The target is a DUF427 domain-containing protein from Flavobacteriaceae.

Target sequence: MKYRASWNGEILAESSEIKEIEGNKYFPQNSLNKQFFKETETHTTCSWKGKASYFNIDVAGKTNKMAAWYYPNPTPLAKEIKDYVAFWKGVEITEEG

Starting nanobody, numbered sequentially along the chain: QVQLQESGGGLVAAGGSLRLSCAASGNSISIYDVGWYRQAPGKERELVASILTSGRGFYADSVKGRFTISRDNAKNTVYLAMASLKPEDTAVYYCAAELALPPPMRRPGGDEYLYWGQGTQVTVSS

Co-folded model of the target and the binder:
Amino acid sequence: MKYRASWNGEILAESSEIKEIEGNKYFPQNSLNKQFFKETETHTTCSWKGKASYFNIDVAGKTNKMAAWYYPNPTPLAKEIKDYVAFWKGVEITEEG
Amino acid sequence: QVQLQESGGGLVAAGGSLRLSCAASGNSISIYDVGWYRQAPGKERELVASILTSGRGFYADSVKGRFTISRDNAKNTVYLAMASLKPEDTAVYYCAAELALPPPMRRPGGDEYLYWGQGTQVTVSS
């Protein structure tokens, strides 16, 4: 099943290699259109997944702050999603046939 | 806001089994992800299993296939079934609860935002 993440008229990521955890679709790093992603210094922590890092999404001069997250150094329990990227804040996830 | 009490520890021979219980009070366990941690003498505390509100469990490699985490929300209790126990499983076992929030809503920083039980000793003799 292929999924697509979109925002402000652009495709941010598209992949059939999705991991789904807690209702979030996690995209592999190699599926990202990286020109739209900007690293931040914001972090949050989940006890079983580890410390999340965040991207801002920049499309056509507009910024969606902290709209994507990933775990660069997950706990051993969450190693399967290391570096996979999930989205919120109005990023649309659609199933593509 | 949730209080946790572990039970079920004890002395067991290698190859044996135990079931630990983590009984919650003061709030429903159903809204928490719950983890089991262990700390052997002179070692850092380590997370060995976690169970999500959905009932899906995750395990450290050192216990995968031998330990099973489960939850019974009606009894407000989380369990850790431990089988094929080894001397290296000897430790104080703690349960801890964290609200099951999306990552952007999770706490900054470390584990000081977890609700911890007091621990139960598991000793596996060779």
């Amino acid at each position: 099943m292929k999924y697509r993440a979109s925002w402000n008229g652009e495709i941010l990521a598209e992949s059939s290699e999705i991991k789904e955890i807690e209702g979030n679709k996690y995209f592999p790093q190699n599926s990202l259109n990286k020109q739209f992603f900007k690293e931040t210094e914001t972090h949050t922590t989940c006890s079983w997944k580890g410390k999340a890092s965040y991207f801002n999404i920049d499309v056509a001069g507009k910024t969606n702050k902290m709209a994507a997250w990933y775990y660069p150094n997950p706990t051993p329990l969450a190693k399967e999603i290391k570096d996979y990227v999930a989205f919120w804040k109005g990023v649309e996830i659609t199933e593509e046939g | 806001q949730v209080q946790l009490q572990e039970s079920g520890g004890g002395l067991v021979a290698a190859g044996g089994s135990l079931r630990l219980s983590c009984a919650a009070s003061g709030n429903s366990i159903s809204i928490y992800d719950v983890g089991w941690y262990r700390q052997a003498p002179g070692k850092e505390r380590e997370l060995v299993a976690s169970i999500l509100t959905s009932g899906r469990g995750f395990y450290a490699d050192s216990v995968k296939g031998r330990f099973t985490i489960s939850r019974d929300n009606a009894k407000n209790t989380v369990y850790l079934a431990m089988a094929s126990l080894k001397p290296e499983d000897t430790a104080v076992y703690y349960c801890a609860a964290e609200l099951a929030l999306p990552p952007p809503m999770r706490r900054p920083g470390g584990d000081e935002y977890l609700y911890w039980g007091q621990g139960t000793q598991v000793t596996v003799s060779s």

All structures and binding outcomes here are computer predictions rather than measurements.

## Mutant 1

The nanobody's R106, in CDR3, rests against target T44 and C46. What does R106V do?

Prediction: The mutant ranks worse and has no reliable binding pose. A short, branched valine probably cannot cover the surface that arginine reaches.

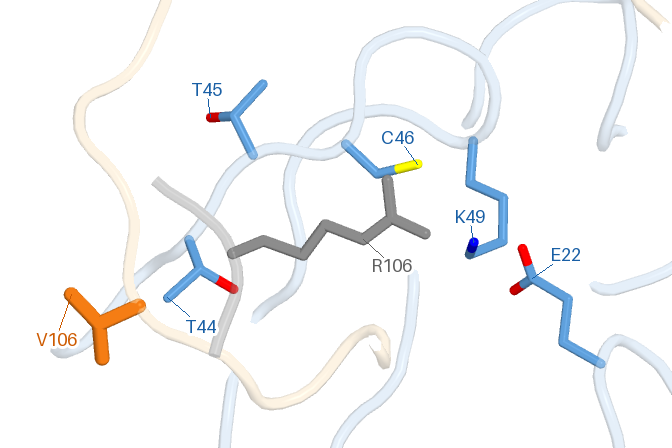
R106V near target T44, T45 and C46, with the old side chain in gray, the new one in orange and target residues in blue. The close-ups each come from a single predicted structure, whose polar contacts are dashed; the description keeps to bonds found in a majority of the models.

## Mutant 2

In CDR2, S50 lies against target W48. How does S50N fare?

Prediction: The effect is positive, and S50N enters the parent sequence. Asparagine keeps the contact with W48, and its slightly larger amide may fit the indole ring more snugly.

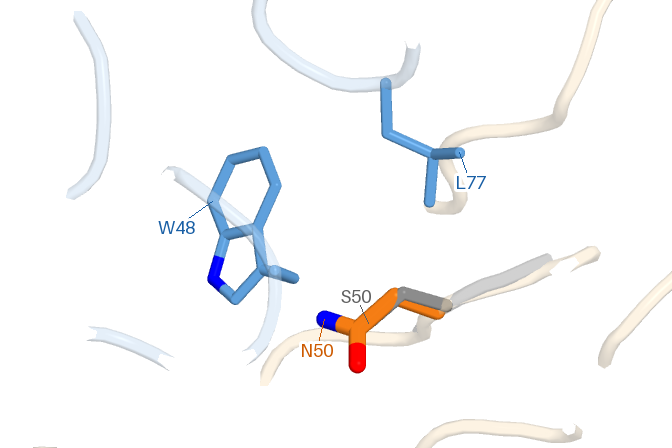
S50N beside target W48 and L77.

## Mutant 3

E98, in CDR3, sits against target S47 and hydrogen-bonds to both its side chain and its backbone. What follows from E98Y?

Prediction: A large predicted loss follows, with no dependable pose. A bulky ring is unlikely to reproduce the hydrogen bonds that the carboxylate accepts from this target loop.

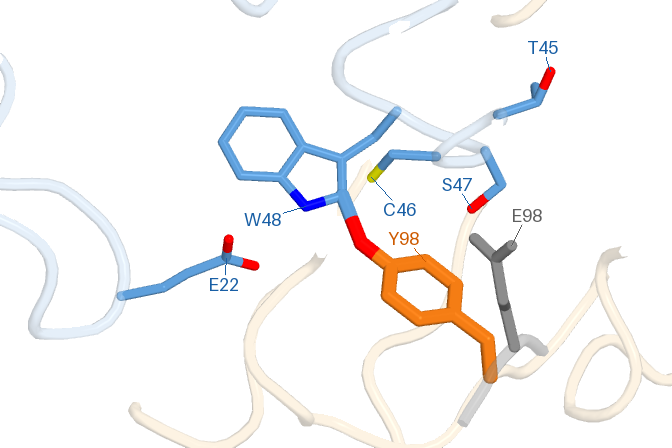
E98Y with target C46, S47 and W48.

## Mutant 4

In CDR3, R106 now contacts target C46 and lies near the like-charged K49, while G110 grazes target T45. What happens with R106L and G110V together?

Prediction: The pair ranks far worse, and its placement is uncertain. Leucine removes a possible repulsion but also arginine's reach, and valine may stiffen the loop. Their effects cannot be separated.

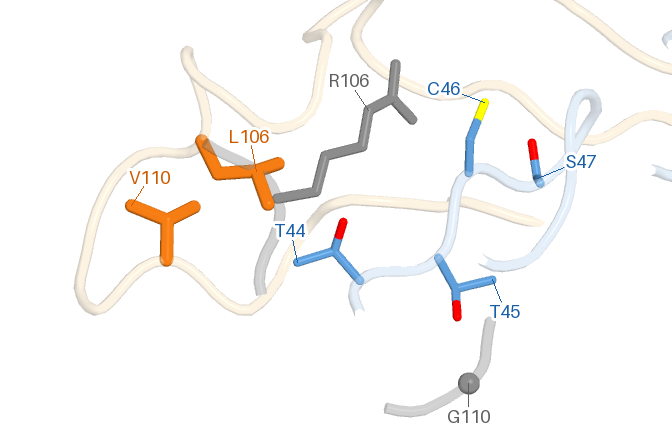
R106L and G110V near target T44, T45, C46 and S47.

## Mutant 5

Y59, in CDR2, only brushes target L77. Does Y59R matter?

Prediction: The mutant is expected to be a much weaker binder and finds no convincing pose. So faint a contact does not explain this, though tyrosine may support the nanobody's own structure.

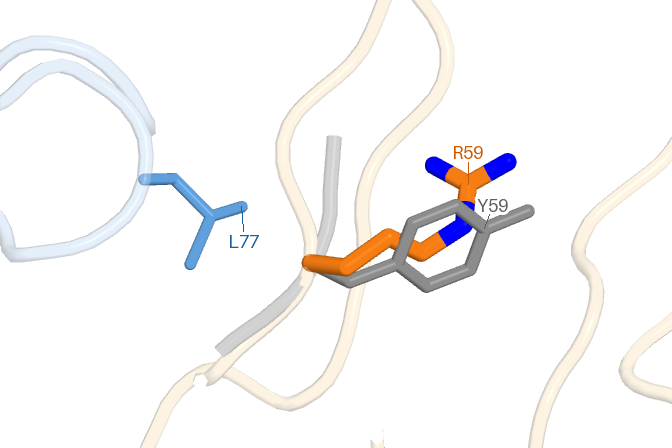
Y59R near target L77, with the mutant overlaid on the parent's pose.

## Mutant 6

The nanobody's N50 leans on target W48. What is the effect of lengthening it with N50Q?

Prediction: The effect is strongly negative, leaving no trustworthy pose. Glutamine offers the same amide on a longer stem, so the space beside W48 seems to limit side-chain length.

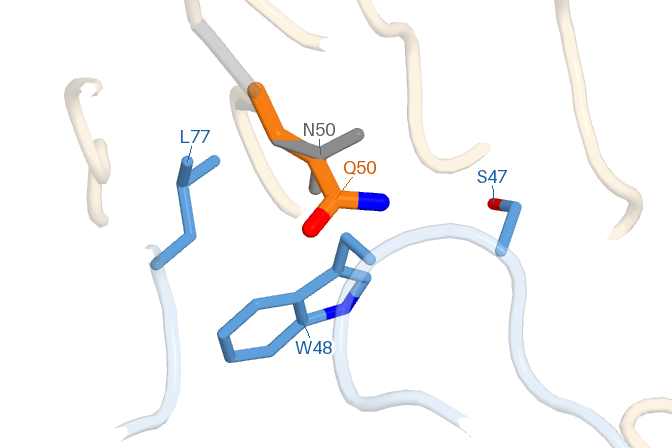
N50Q near target S47, W48 and L77, superimposed on the parent's pose.

## Mutant 7

N50 contacts target W48, and L114 in CDR3 contacts target S47. How do N50S and L114I perform together?

Prediction: They rank far worse, with no settled pose. Restoring serine alone would recreate the starting nanobody, which does have a pose, so L114I probably adds to the damage. Its branch near the backbone may fit poorly beside S47.

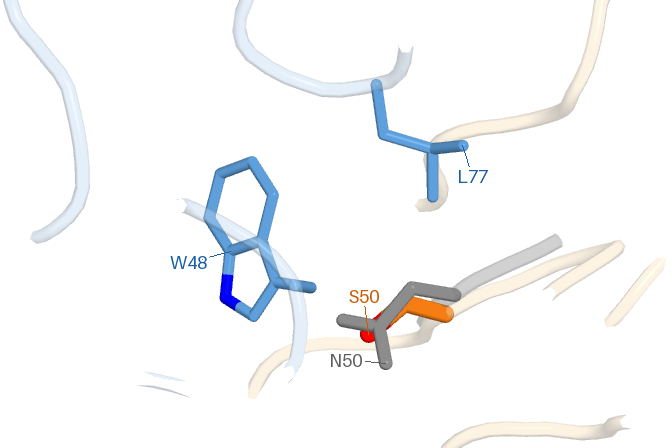
N50S, one of the two changes, beside target W48 and L77.

## Mutant 8

F58, in CDR2, nestles against target I21, W48 and L77, while E98 hydrogen-bonds to target S47. What comes of F58Y with E98Q?

Prediction: The result is a large predicted loss and an unreliable pose. Neither change is isolated, but tyrosine preserves the ring, whereas glutamine removes the charge that may strengthen the bonds to S47.

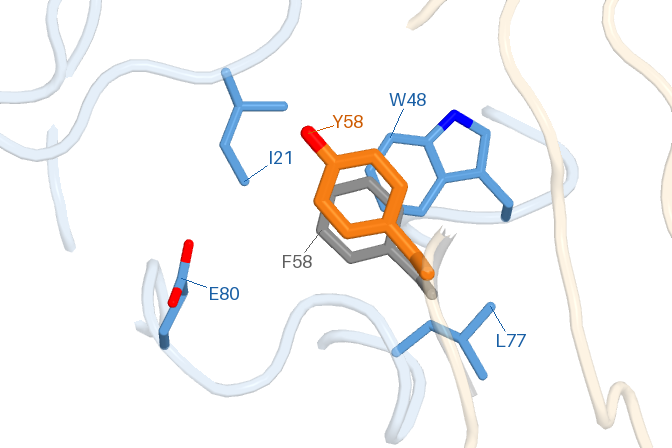
F58Y, one change of the pair, among target I21, W48, L77 and E80.

## Mutant 9

P103, in CDR3, rests on target W69, and its backbone hydrogen-bonds to target T44 and Y54. Where does P103G rank?

Prediction: It ranks better and joins the parent sequence. Glycine only skims target N24, W69 and W88, but the nanobody's M105 now settles against W88. Added flexibility may let the loop reseat itself, outweighing the contacts given up.

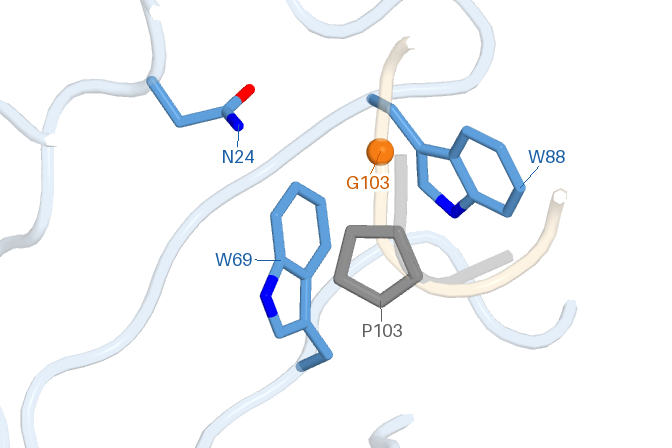
P103G near target N24, W69 and W88, with the previous binder overlaid on the new pose.

## Mutant 10

E112, in CDR3, makes no lasting contact with the target. What does E112Q do?

Prediction: The mutant is expected to be a weaker binder. Glutamine brushes target T45, while the nanobody's E98 loses its close packing against target S47. The original charge may help to position CDR3.

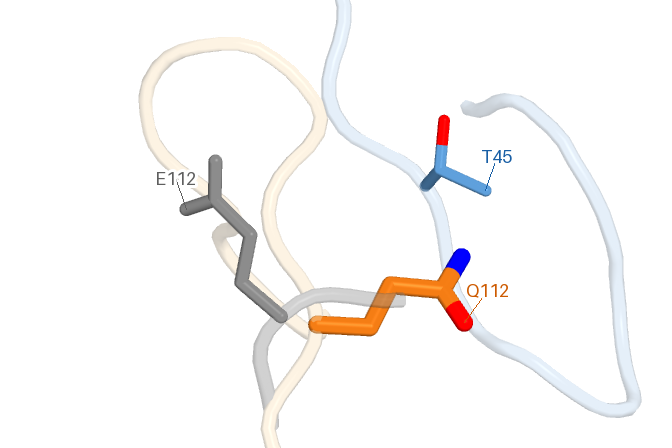
E112Q near target T45.

## Mutant 11

In CDR2, L52 contacts target E22 and W48, and F58 contacts target I21, W48 and L77. What about L52F with F58E?

Prediction: The effect is strongly negative, and no credible pose emerges. Phenylalanine could crowd W48, and glutamate brings a charge to a hydrophobic patch. Either or both could be responsible.

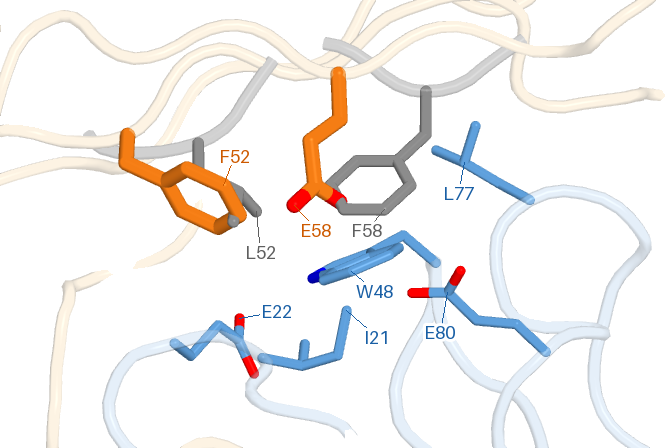
L52F and F58E with target I21, E22, W48 and L77.

## Mutant 12

The nanobody's G110 has no persistent target contact in the current parent sequence. How does G110H compare?

Prediction: It ranks worse. Histidine makes no persistent contact either, so the interface offers no direct explanation. The loop may need a backbone shape that glycine adopts more easily.

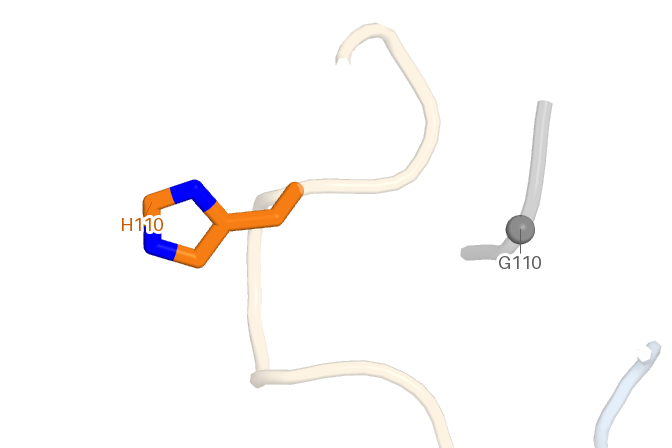
G110H, with the previous binder overlaid on the new pose and no target residue close enough to draw.

## Mutant 13

P104, in CDR3, lies against target Y54 and W69. What is the outcome of P104G?

Prediction: A much weaker binder is expected, with no clear pose. Proline rings sit well on aromatic faces, and glycine probably sacrifices both that fit and the rigidity left beside G103.

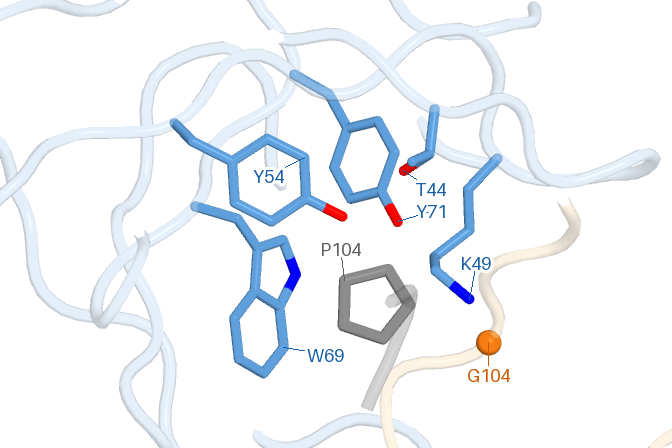
P104G near target Y54, W69 and Y71, superimposed on the parent's pose.

## Mutant 14

The nanobody's E98 still hydrogen-bonds to target S47. What happens with the smaller polar side chain of E98S?

Prediction: The mutant ranks far worse and cannot be placed reliably. Serine can form hydrogen bonds, but it probably lacks the reach and charge needed here.

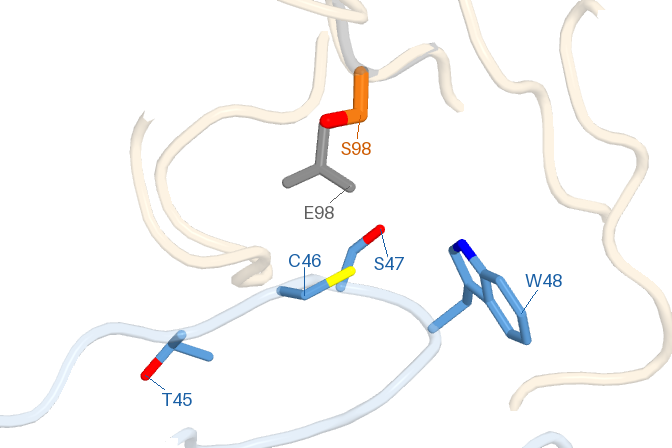
E98S near target C46, S47 and W48, overlaid on the parent's pose.

## Mutant 15

G110, in CDR3, stays largely clear of the target. What does the long, charged side chain of G110R bring?

Prediction: It brings a large predicted loss and an uncertain pose. No lost contact accounts for this. As with histidine, replacing glycine may disturb the loop's shape.

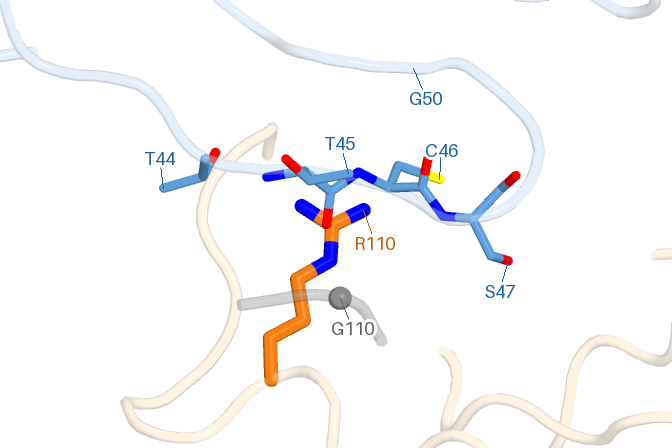
G110R near target T44, T45, C46 and S47, superimposed on the parent's pose.

## Mutant 16

The nanobody's Y59 lightly touches target L77, and G109 in CDR3 lightly touches target T45. How do Y59R and G109R fare?

Prediction: Together they rank far worse, without a dependable pose. Y59R alone does the same in an earlier parent sequence, so little can be concluded about G109R.

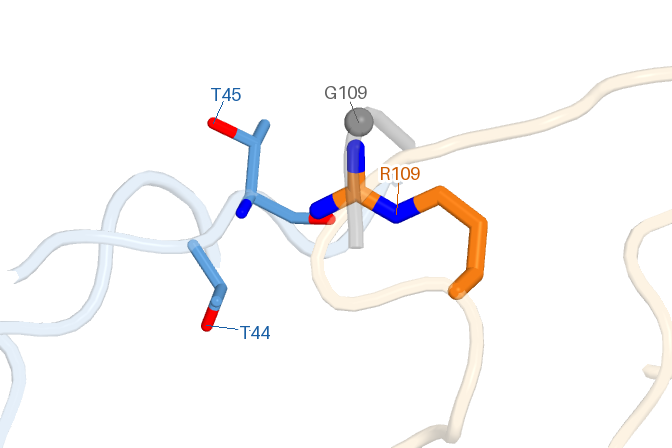
G109R, one of the two changes, near target T44 and T45, overlaid on the parent's pose.

## Mutant 17

D33, in CDR1, sits near the like-charged target E22, and E98 bonds to target S47. What results from D33Y with E98S?

Prediction: The effect is strongly negative, and the pose is unresolved. Any relief of repulsion by D33Y fails to offset E98S, which causes a large predicted loss by itself.

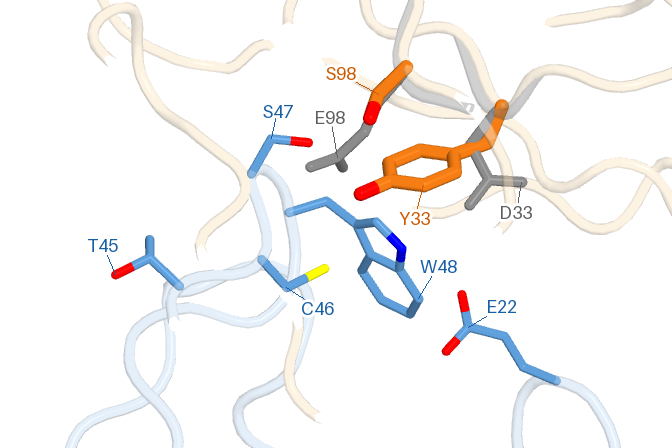
D33Y and E98S near target E22, S47 and W48, superimposed on the parent's pose.

## Mutant 18

The nanobody's L52 lies against target E22 and W48, and its F58 against target I21, W48 and L77. What do L52T and F58Y do together?

Prediction: The mutant is expected to be a stronger binder and becomes the parent sequence. Both positions keep their partners, although the nanobody's R56 loses a salt bridge to target E80. Threonine may suit the polar edge by E22, and tyrosine retains the aromatic fit, but neither can be credited alone. The gain also points to E98Q as the likelier cause of the loss in mutant 8.

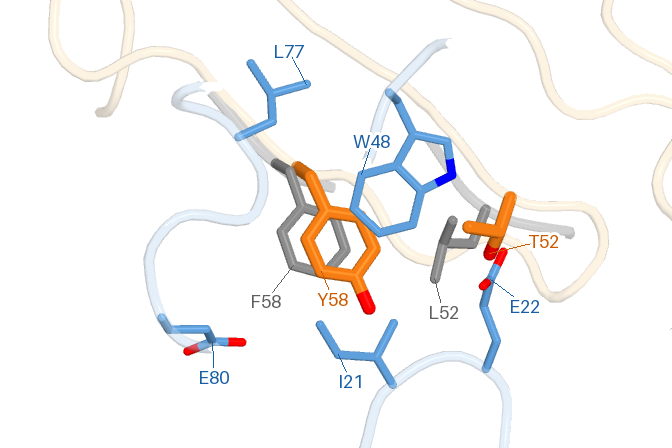
L52T and F58Y among target I21, E22, W48, L77 and E80.

## Mutant 19

In CDR3, R106 now forms a salt bridge with target E22 and contacts T45 and C46, still near K49. Its neighbor R107 grazes target T45. What is the effect of R106S with R107S?

Prediction: The pair ranks worse. S106 keeps contact with C46 and hydrogen-bonds to the backbone of T45 and C46, while S107 still grazes T45. The new bonds may not repay the lost salt bridge, though the two changes are not separated.

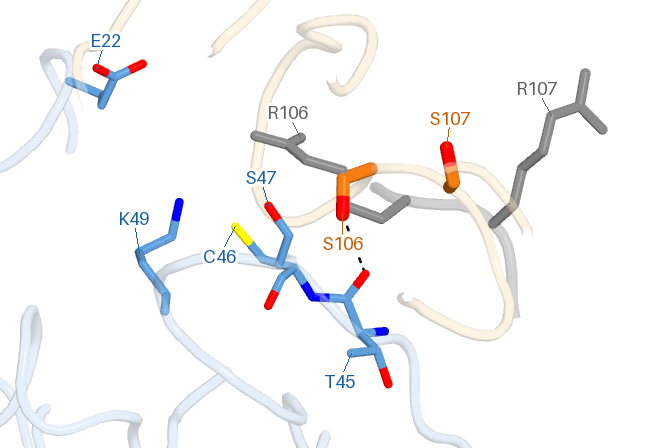
R106S and R107S near target E22, T45, C46 and K49.

## What the target favors

The best design is mutant 18, which carries S50N, L52T, F58Y and P103G. It ranks far better than the starting nanobody, and its predicted interface is moderately confident.

Final sequence: QVQLQESGGGLVAAGGSLRLSCAASGNSISIYDVGWYRQAPGKERELVANITTSGRGYYADSVKGRFTISRDNAKNTVYLAMASLKPEDTAVYYCAAELALPGPMRRPGGDEYLYWGQGTQVTVSS

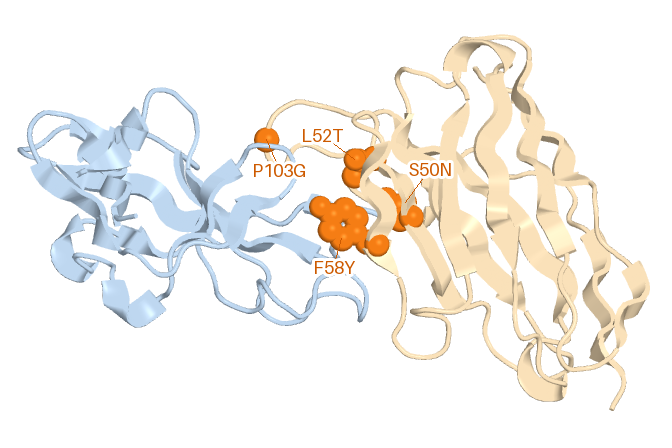
The final complex, with the target in pale blue, the binder in pale orange and the side chains that differ from the start as orange spheres.

The predictions favor a close fit around target W48, supplied by the nanobody's L47, N50, T52 and Y58. Asparagine is preferred to serine or glutamine at position 50, and a small polar residue at 52 works alongside an aromatic ring at 58. Nearby, framework D61 forms a salt bridge with target K79.

In CDR3, the predictions favor glutamate at 98 for hydrogen bonding to target S47, with leucine at 114 alongside. They also favor a flexible G103 followed by P104, which meets target Y54, W69 and W88, while M105 adds contact with W88. Arginine at 106 provides the reach to target C46 and the charge to pair with target E22.

Replacing E98, P104 or R106 is disfavored in every mutant tried, as is phenylalanine at 52 combined with glutamate at 58. The nanobody's Y59, G110 and E112 are also best kept, since changing them brings predicted losses even though they have little or no contact with the target.